The starting design was a 90-residue helical minibinder, modelled against a DUF2442 domain-containing protein from Pelomicrobium. It lay with its first and fourth helices against the target and the turn into its second helix beside a target strand.

Target sequence: MDPLLCQVAEVRAEANYVLWLRFENGVEGRVHLGPLVGKGKFRAWLDEDAFQEVSIDPHGNMLSWESGIELDADVLYYDLINKAKLAVH

Starting binder: SEELEEIYRVILDAIATAEFKRRFIKFMAKNPDASEKELFKAFKKIYVKILAGDDDEEVEEEEEAEFSEEEEKLFREAFELLLEILKARQ

At that turn, binder Ala16 and Ala18 made backbone hydrogen bonds with target Asp72 and Glu70. Nearby, binder Asp13 rested on target Leu33 and Leu36, and binder Thr17 on target Phe42 and Leu71. The fourth helix covered target Leu5, Asp74, Val75 and Tyr78. All structures and binding effects described here come from prediction, not measurement.

The first mutant, I85V, shortened a fourth-helix isoleucine that touched target Leu5, Asp74 and Val75. Predicted affinity rose, and this became the working design. Valine traded target Leu5 for Tyr78, suggesting that a compact nonpolar side chain lets the helix sit more comfortably.

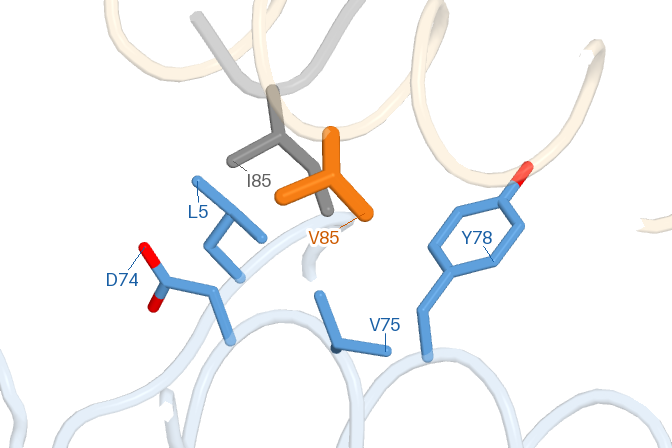
I85V beside target Leu5, Asp74, Val75 and Tyr78, with the old side chain in gray, the new in orange and target residues in blue. Throughout, dashed lines are the polar contacts of just the one model drawn; a bond that most other predictions lack is treated as absent in the text.

V10F replaced a first-helix valine resting on target Pro35. The result was a poorer predicted binder and was dropped. Phenylalanine also reached target Leu36 and Lys39, but binder Ile15 lost target Val75, so the rigid ring may have nudged the helix out of place.

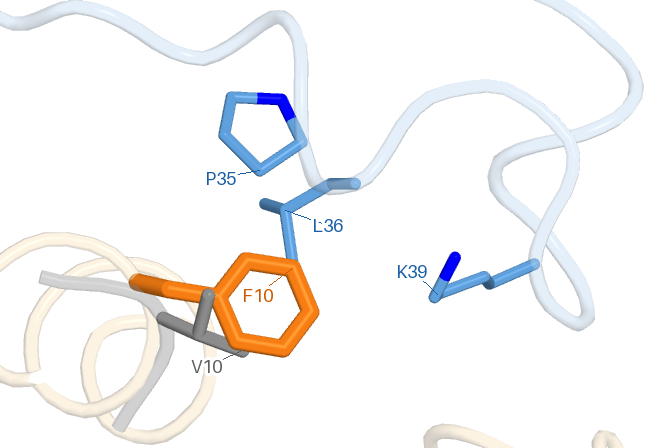
V10F with target Pro35, Leu36 and Lys39.

R9T and V85A changed a first-helix arginine lying against target His32 and the valine on target Asp74, Val75 and Tyr78. The pair was predicted to be advantageous, and both were kept. Thr9 only grazed target His32 and Pro35, while Ala85 retained target Asp74 and Tyr78. Less bulk may have eased the fit, though neither change can be credited alone.

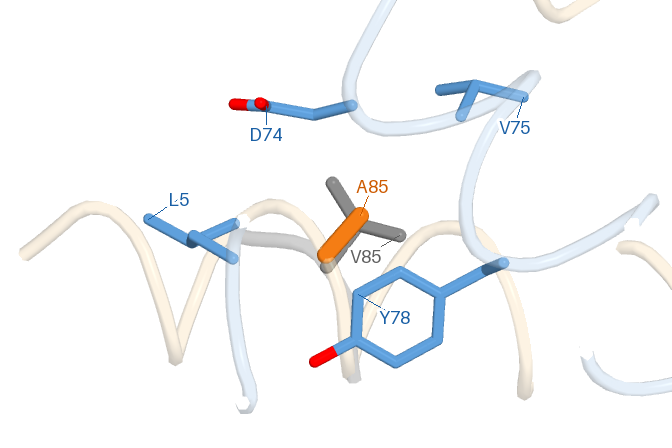
V85A with target Leu5, Asp74, Val75 and Tyr78.

In the second helix, E19D shortened a glutamate that formed a salt bridge with target Lys41. Predicted affinity hardly moved, and glutamate stayed. Aspartate made the same bridge, so either length apparently serves.

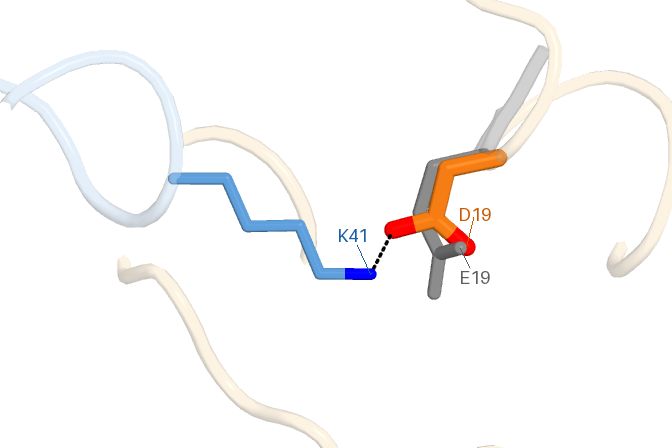
E19D with target Lys41.

E84D and R89L altered the fourth helix, where Glu84 touched target Tyr78, and Arg89 lay on target Leu5 while forming a salt bridge with target Asp74. Predicted affinity fell sharply, and neither was kept. Both new residues met the same partners, but leucine cannot pair with a charge. The missing bridge is a plausible cause, along with contacts lost elsewhere to target Asp74 and Val75.

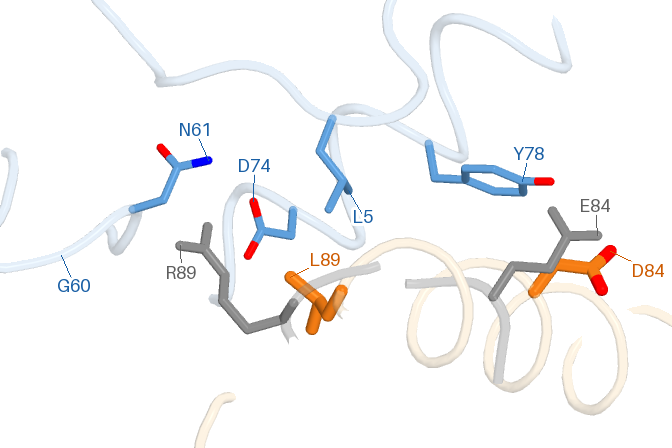
R89L and E84D with target residues including Leu5, Asp74 and Tyr78.

G53S changed a loop glycine that skimmed target Gly40, and A88I enlarged a fourth-helix alanine on target Leu5. This mutant was a far poorer predicted binder and was discarded. Neither new residue held a lasting contact, and binder Glu84, Ala85 and Arg89 each lost one. Isoleucine may have pushed the helix away, although the loop could also have needed glycine's flexibility.

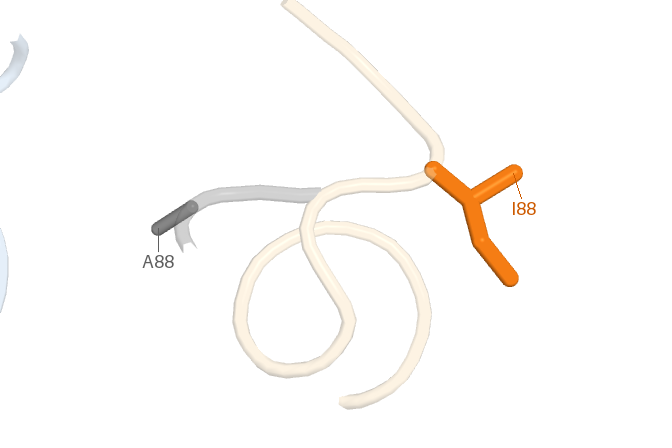
A88I, with the old binder laid onto the new pose and no target residue near enough to draw.

V10L and A85R enlarged the valine on target Pro35 and the alanine on target Asp74 and Tyr78. The combination was predicted to be severely damaging and was set aside. Leu10 added target Leu36 and Arg85 formed a salt bridge with target Asp74, but the fourth helix lost contacts with target Leu5, Val75 and Tyr78. Making room for arginine may have cost more than its bridge returned.

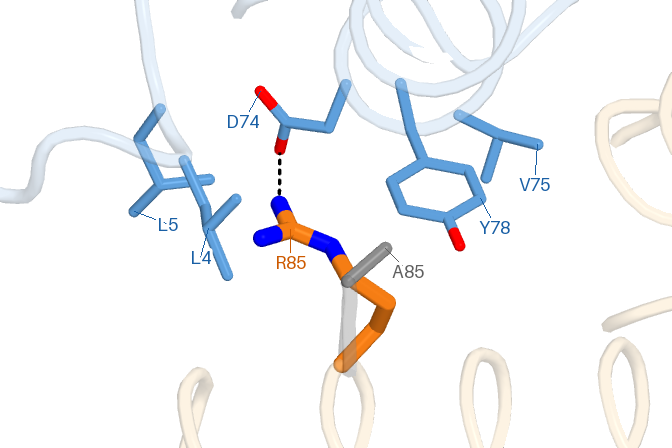
A85R with target Leu4, Leu5, Asp74, Val75 and Tyr78.

T17S removed a methyl group from the loop threonine on target Phe42 and Leu71. It was predicted to be tolerated, but was not adopted. Serine only brushed those residues and target Glu70, which suggests the methyl contributed little.

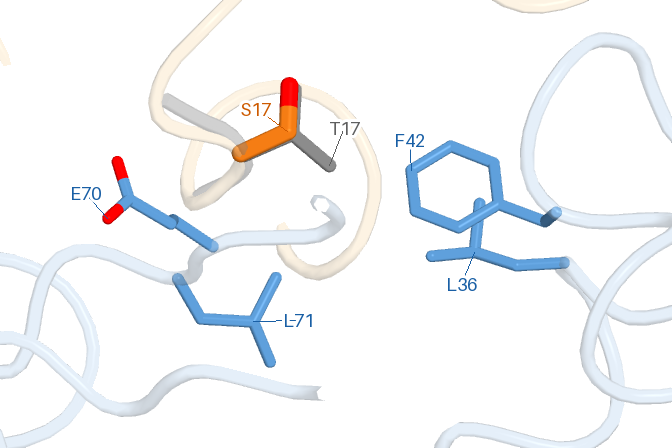
T17S with target Leu36, Phe42, Glu70 and Leu71.

A16S and A88G replaced two alanines, one bonded to target Asp72 and nestled against target Val75 and Leu76, the other touching target Leu5. Predicted affinity was much lower, so both alanines stayed. Ser16 preserved its contacts, while Gly88 scarcely reached target Leu5. A hydroxyl among nonpolar groups could be costly, as could a glycine that sheds packing and loosens a helix.

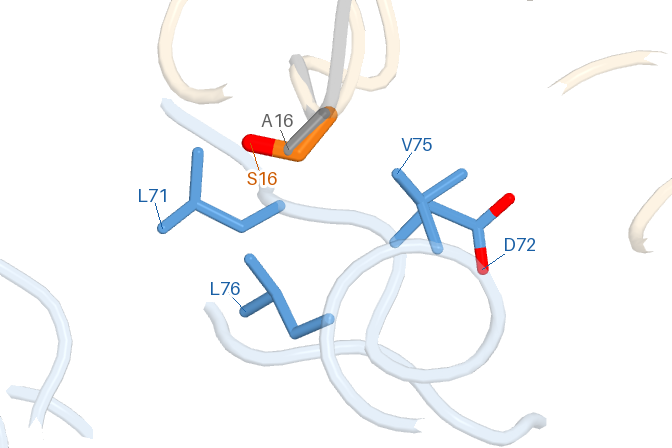
A16S with target Leu71, Asp72, Val75 and Leu76.

E6D, I15A and L51M came together. In the first helix, Glu6 had no stable partner and Ile15 touched target Val75; in the third, Leu51 lay on target Lys39. Predicted affinity fell, and the mutant was dropped. Met51 added target Leu36 and binder Tyr8 gained a hydrogen bond to target Asp79. Target Val75 lost binder positions 15 and 81 but gained 85. These mixed shifts single out no cause.

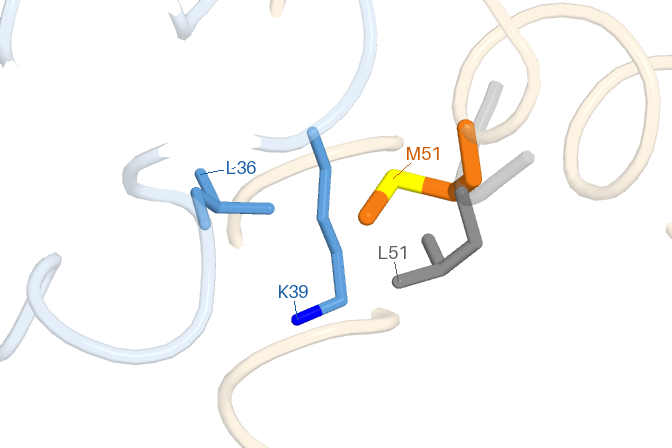
L51M with target Leu36 and Lys39.

V10M and T17S revisited the valine on target Pro35 and the threonine on target Phe42 and Leu71. Predicted affinity was about the same, and the working design stood. Serine again made only glancing contact, while methionine added target Lys39. Its flexible chain may fit more easily than a phenylalanine ring.

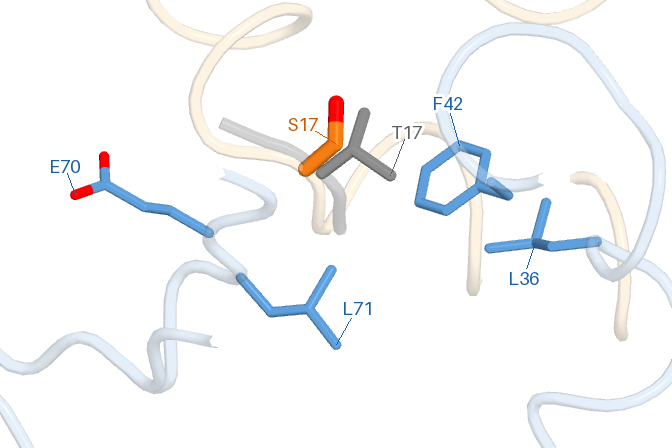
T17S with target Leu36, Phe42, Glu70 and Leu71.

L12V, E69K and A85V changed a first-helix leucine on target Asp79, a fourth-helix glutamate without a regular partner, and the alanine on target Asp74 and Tyr78. Together they were predicted to be neutral, and none was kept. Val12 held target Asp79, Lys69 stayed unengaged, and Val85 regained target Val75. Position 85 seems to accept either alanine or valine.

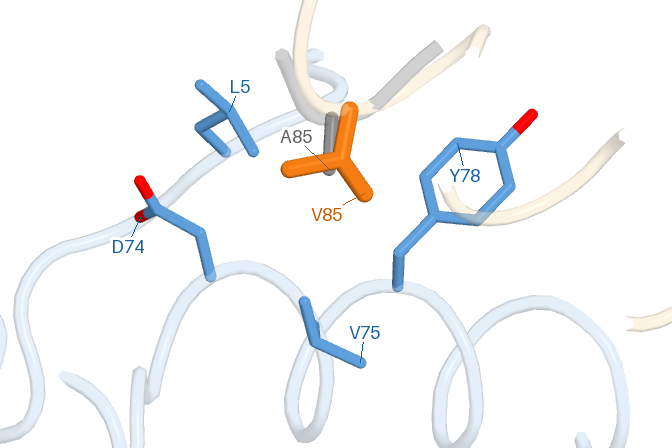
A85V with target Leu5, Asp74, Val75 and Tyr78.

A18D and A85G replaced the alanine bonded to target Glu70 and the one on target Asp74 and Tyr78. Predicted affinity fell steeply, and both were rejected. The binder could not be placed reliably, so its contacts are unknown. Aspartate might be repelled by target Glu70, and glycine might weaken the fourth helix.

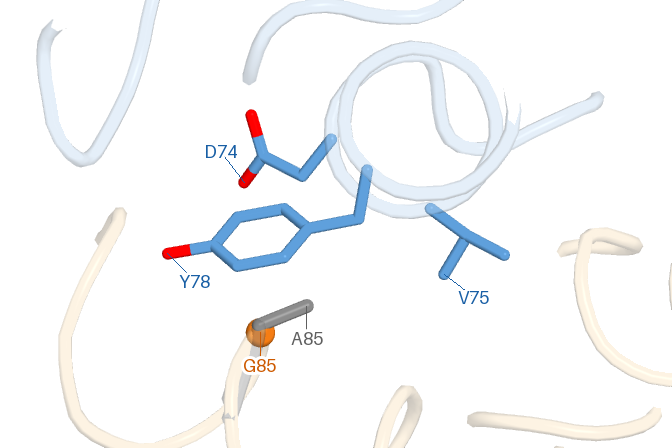
A85G, with the mutant laid onto the earlier design's pose beside target Asp74, Val75 and Tyr78.

D13I, I15A and L81I changed the aspartate on target Leu33 and Leu36, the isoleucine on target Val75, and a fourth-helix leucine on target Val75, Tyr78 and Asp79. Predicted affinity was higher, and all three entered the working design. Ile13 extended to target Phe42 and Leu71, and Ile81 added target Asn82. Ala15 left the interface, and the bond from binder Tyr8 to target Asp79 appeared again. Replacing a charge with a hydrocarbon on a greasy patch is an appealing explanation, since burying a carboxylate strips away its water, but D13I was never tested alone.

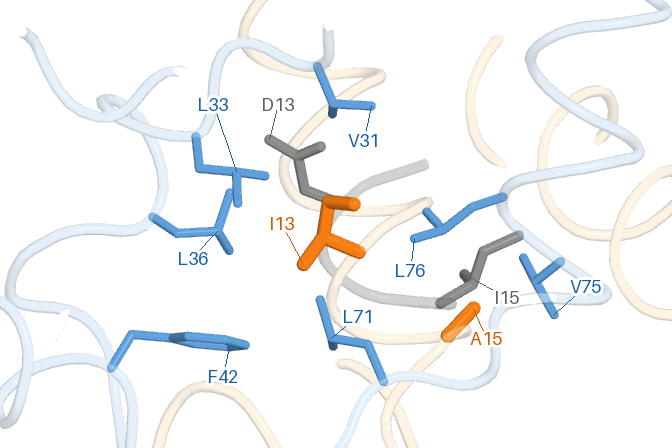
D13I and I15A with target residues including Leu33, Leu36, Phe42, Leu71 and Val75.

E6D, this time by itself, shortened a glutamate that now touched target Pro35. Predicted affinity held level, and glutamate remained. Aspartate kept the contact, so length appears unimportant here.

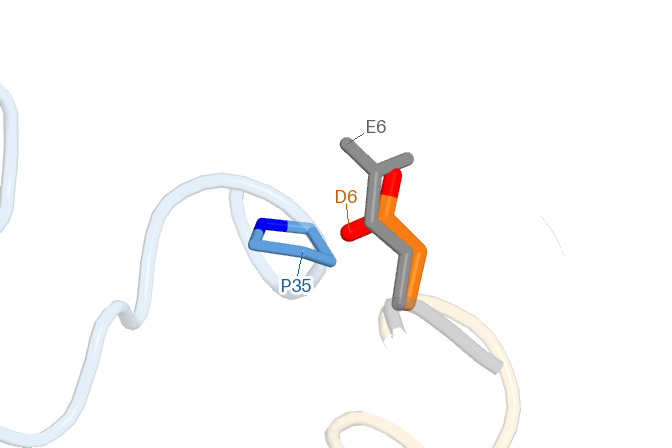
E6D with target Pro35.

T17S, E77R and K87R combined the threonine on target Phe42 and Leu71 with two fourth-helix positions lacking consistent contacts. The set was predicted to be tolerated and was not carried forward. Ser17 skimmed target Glu70 and Leu71, Arg77 brushed the target helix around Asn82, and Arg87 found no partner. Such light contacts probably count for little.

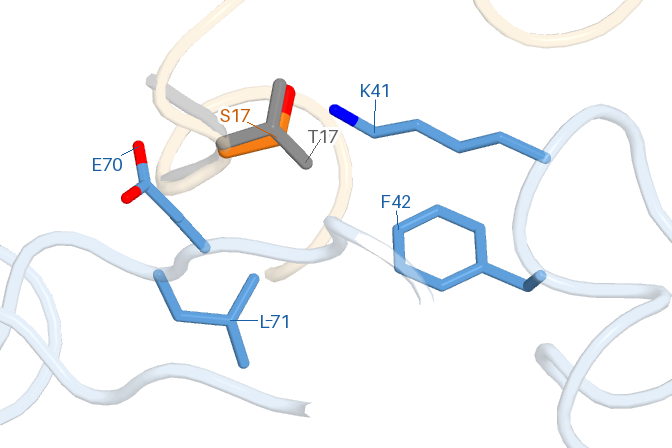
T17S with target Lys41, Phe42, Glu70 and Leu71.

A16I enlarged the alanine that touched target Val75 and bonded to target Asp72. The change was predicted to be damaging, so alanine stayed. Isoleucine kept the bond and added packing against target Leu71, Asp72 and Leu76, but the fourth helix lost contacts with target Asp74, Tyr78 and Asn82. The extra bulk may have acted as a wedge.

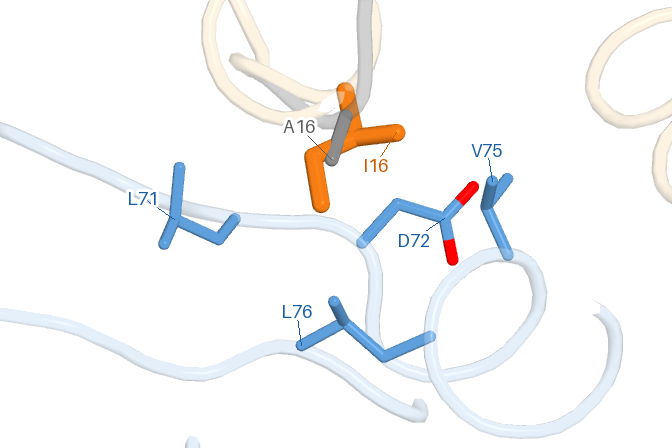
A16I with target Leu71, Asp72, Val75 and Leu76.

E3A removed a charge early in the first helix, where glutamate had no lasting contact with the target. Predicted affinity was essentially unchanged, and the change was left out. Alanine made no stable contact either, as expected outside the interface.

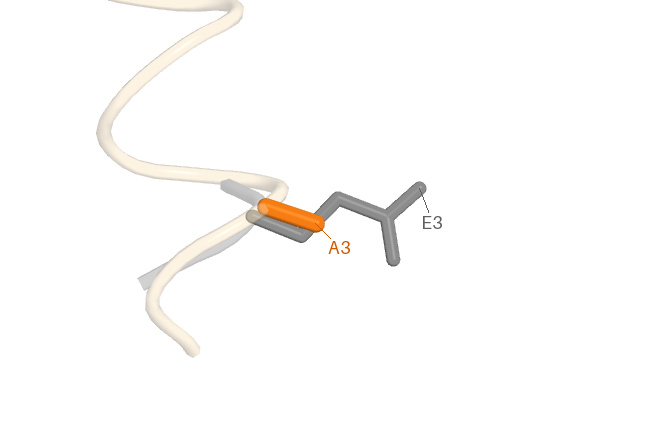
E3A, with no target residue near enough to draw.

The best design overall carried R9T, D13I, I15A, L81I and I85A, the last reached by way of valine. It was a far better predicted binder than the start, with a confidently modelled interface.

Final binder: SEELEEIYTVILIAAATAEFKRRFIKFMAKNPDASEKELFKAFKKIYVKILAGDDDEEVEEEEEAEFSEEEEKLFREAFEILLEALKARQ

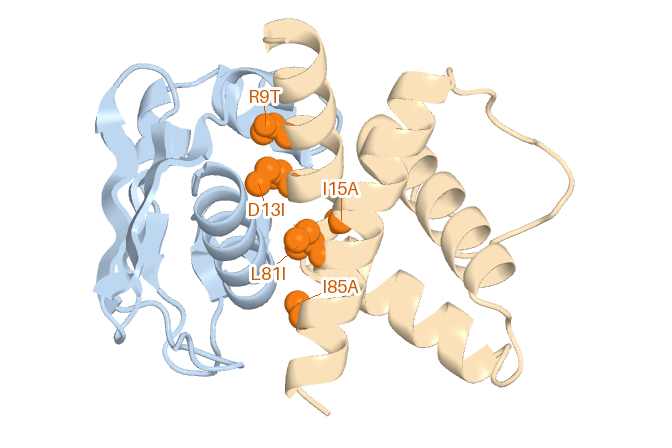
The final complex, with the target in pale blue, the binder in pale orange and side chains that differ from the start as orange spheres.

For this target, the predictions favor a binder whose backbone pairs with target Asp72 and Glu70 through alanines at positions 16 and 18, with binder Lys21 adding a salt bridge to target Asp72. The patch of target Leu33, Leu36, Phe42 and Leu71 appears to suit a hydrophobic residue such as isoleucine at binder position 13. Beside it, binder position 17 accepts threonine or serine, and position 10 valine or methionine.

Along the fourth helix, the favored designs have an aliphatic residue at 81 against target Val75 and Tyr78, alanine or valine at 85, alanine at 88 against target Leu5, and arginine at 89 to pair with target Asp74. Single changes argue against phenylalanine at binder position 10 and isoleucine at 16. Combined changes warn, less specifically, against serine at 16, aspartate at 18, glycine or large side chains at 85 and 88, and losing the charge at 89. Above all, the predictions favor side chains that let both helices stay seated, since bulk that added contacts in one place often came with losses in another.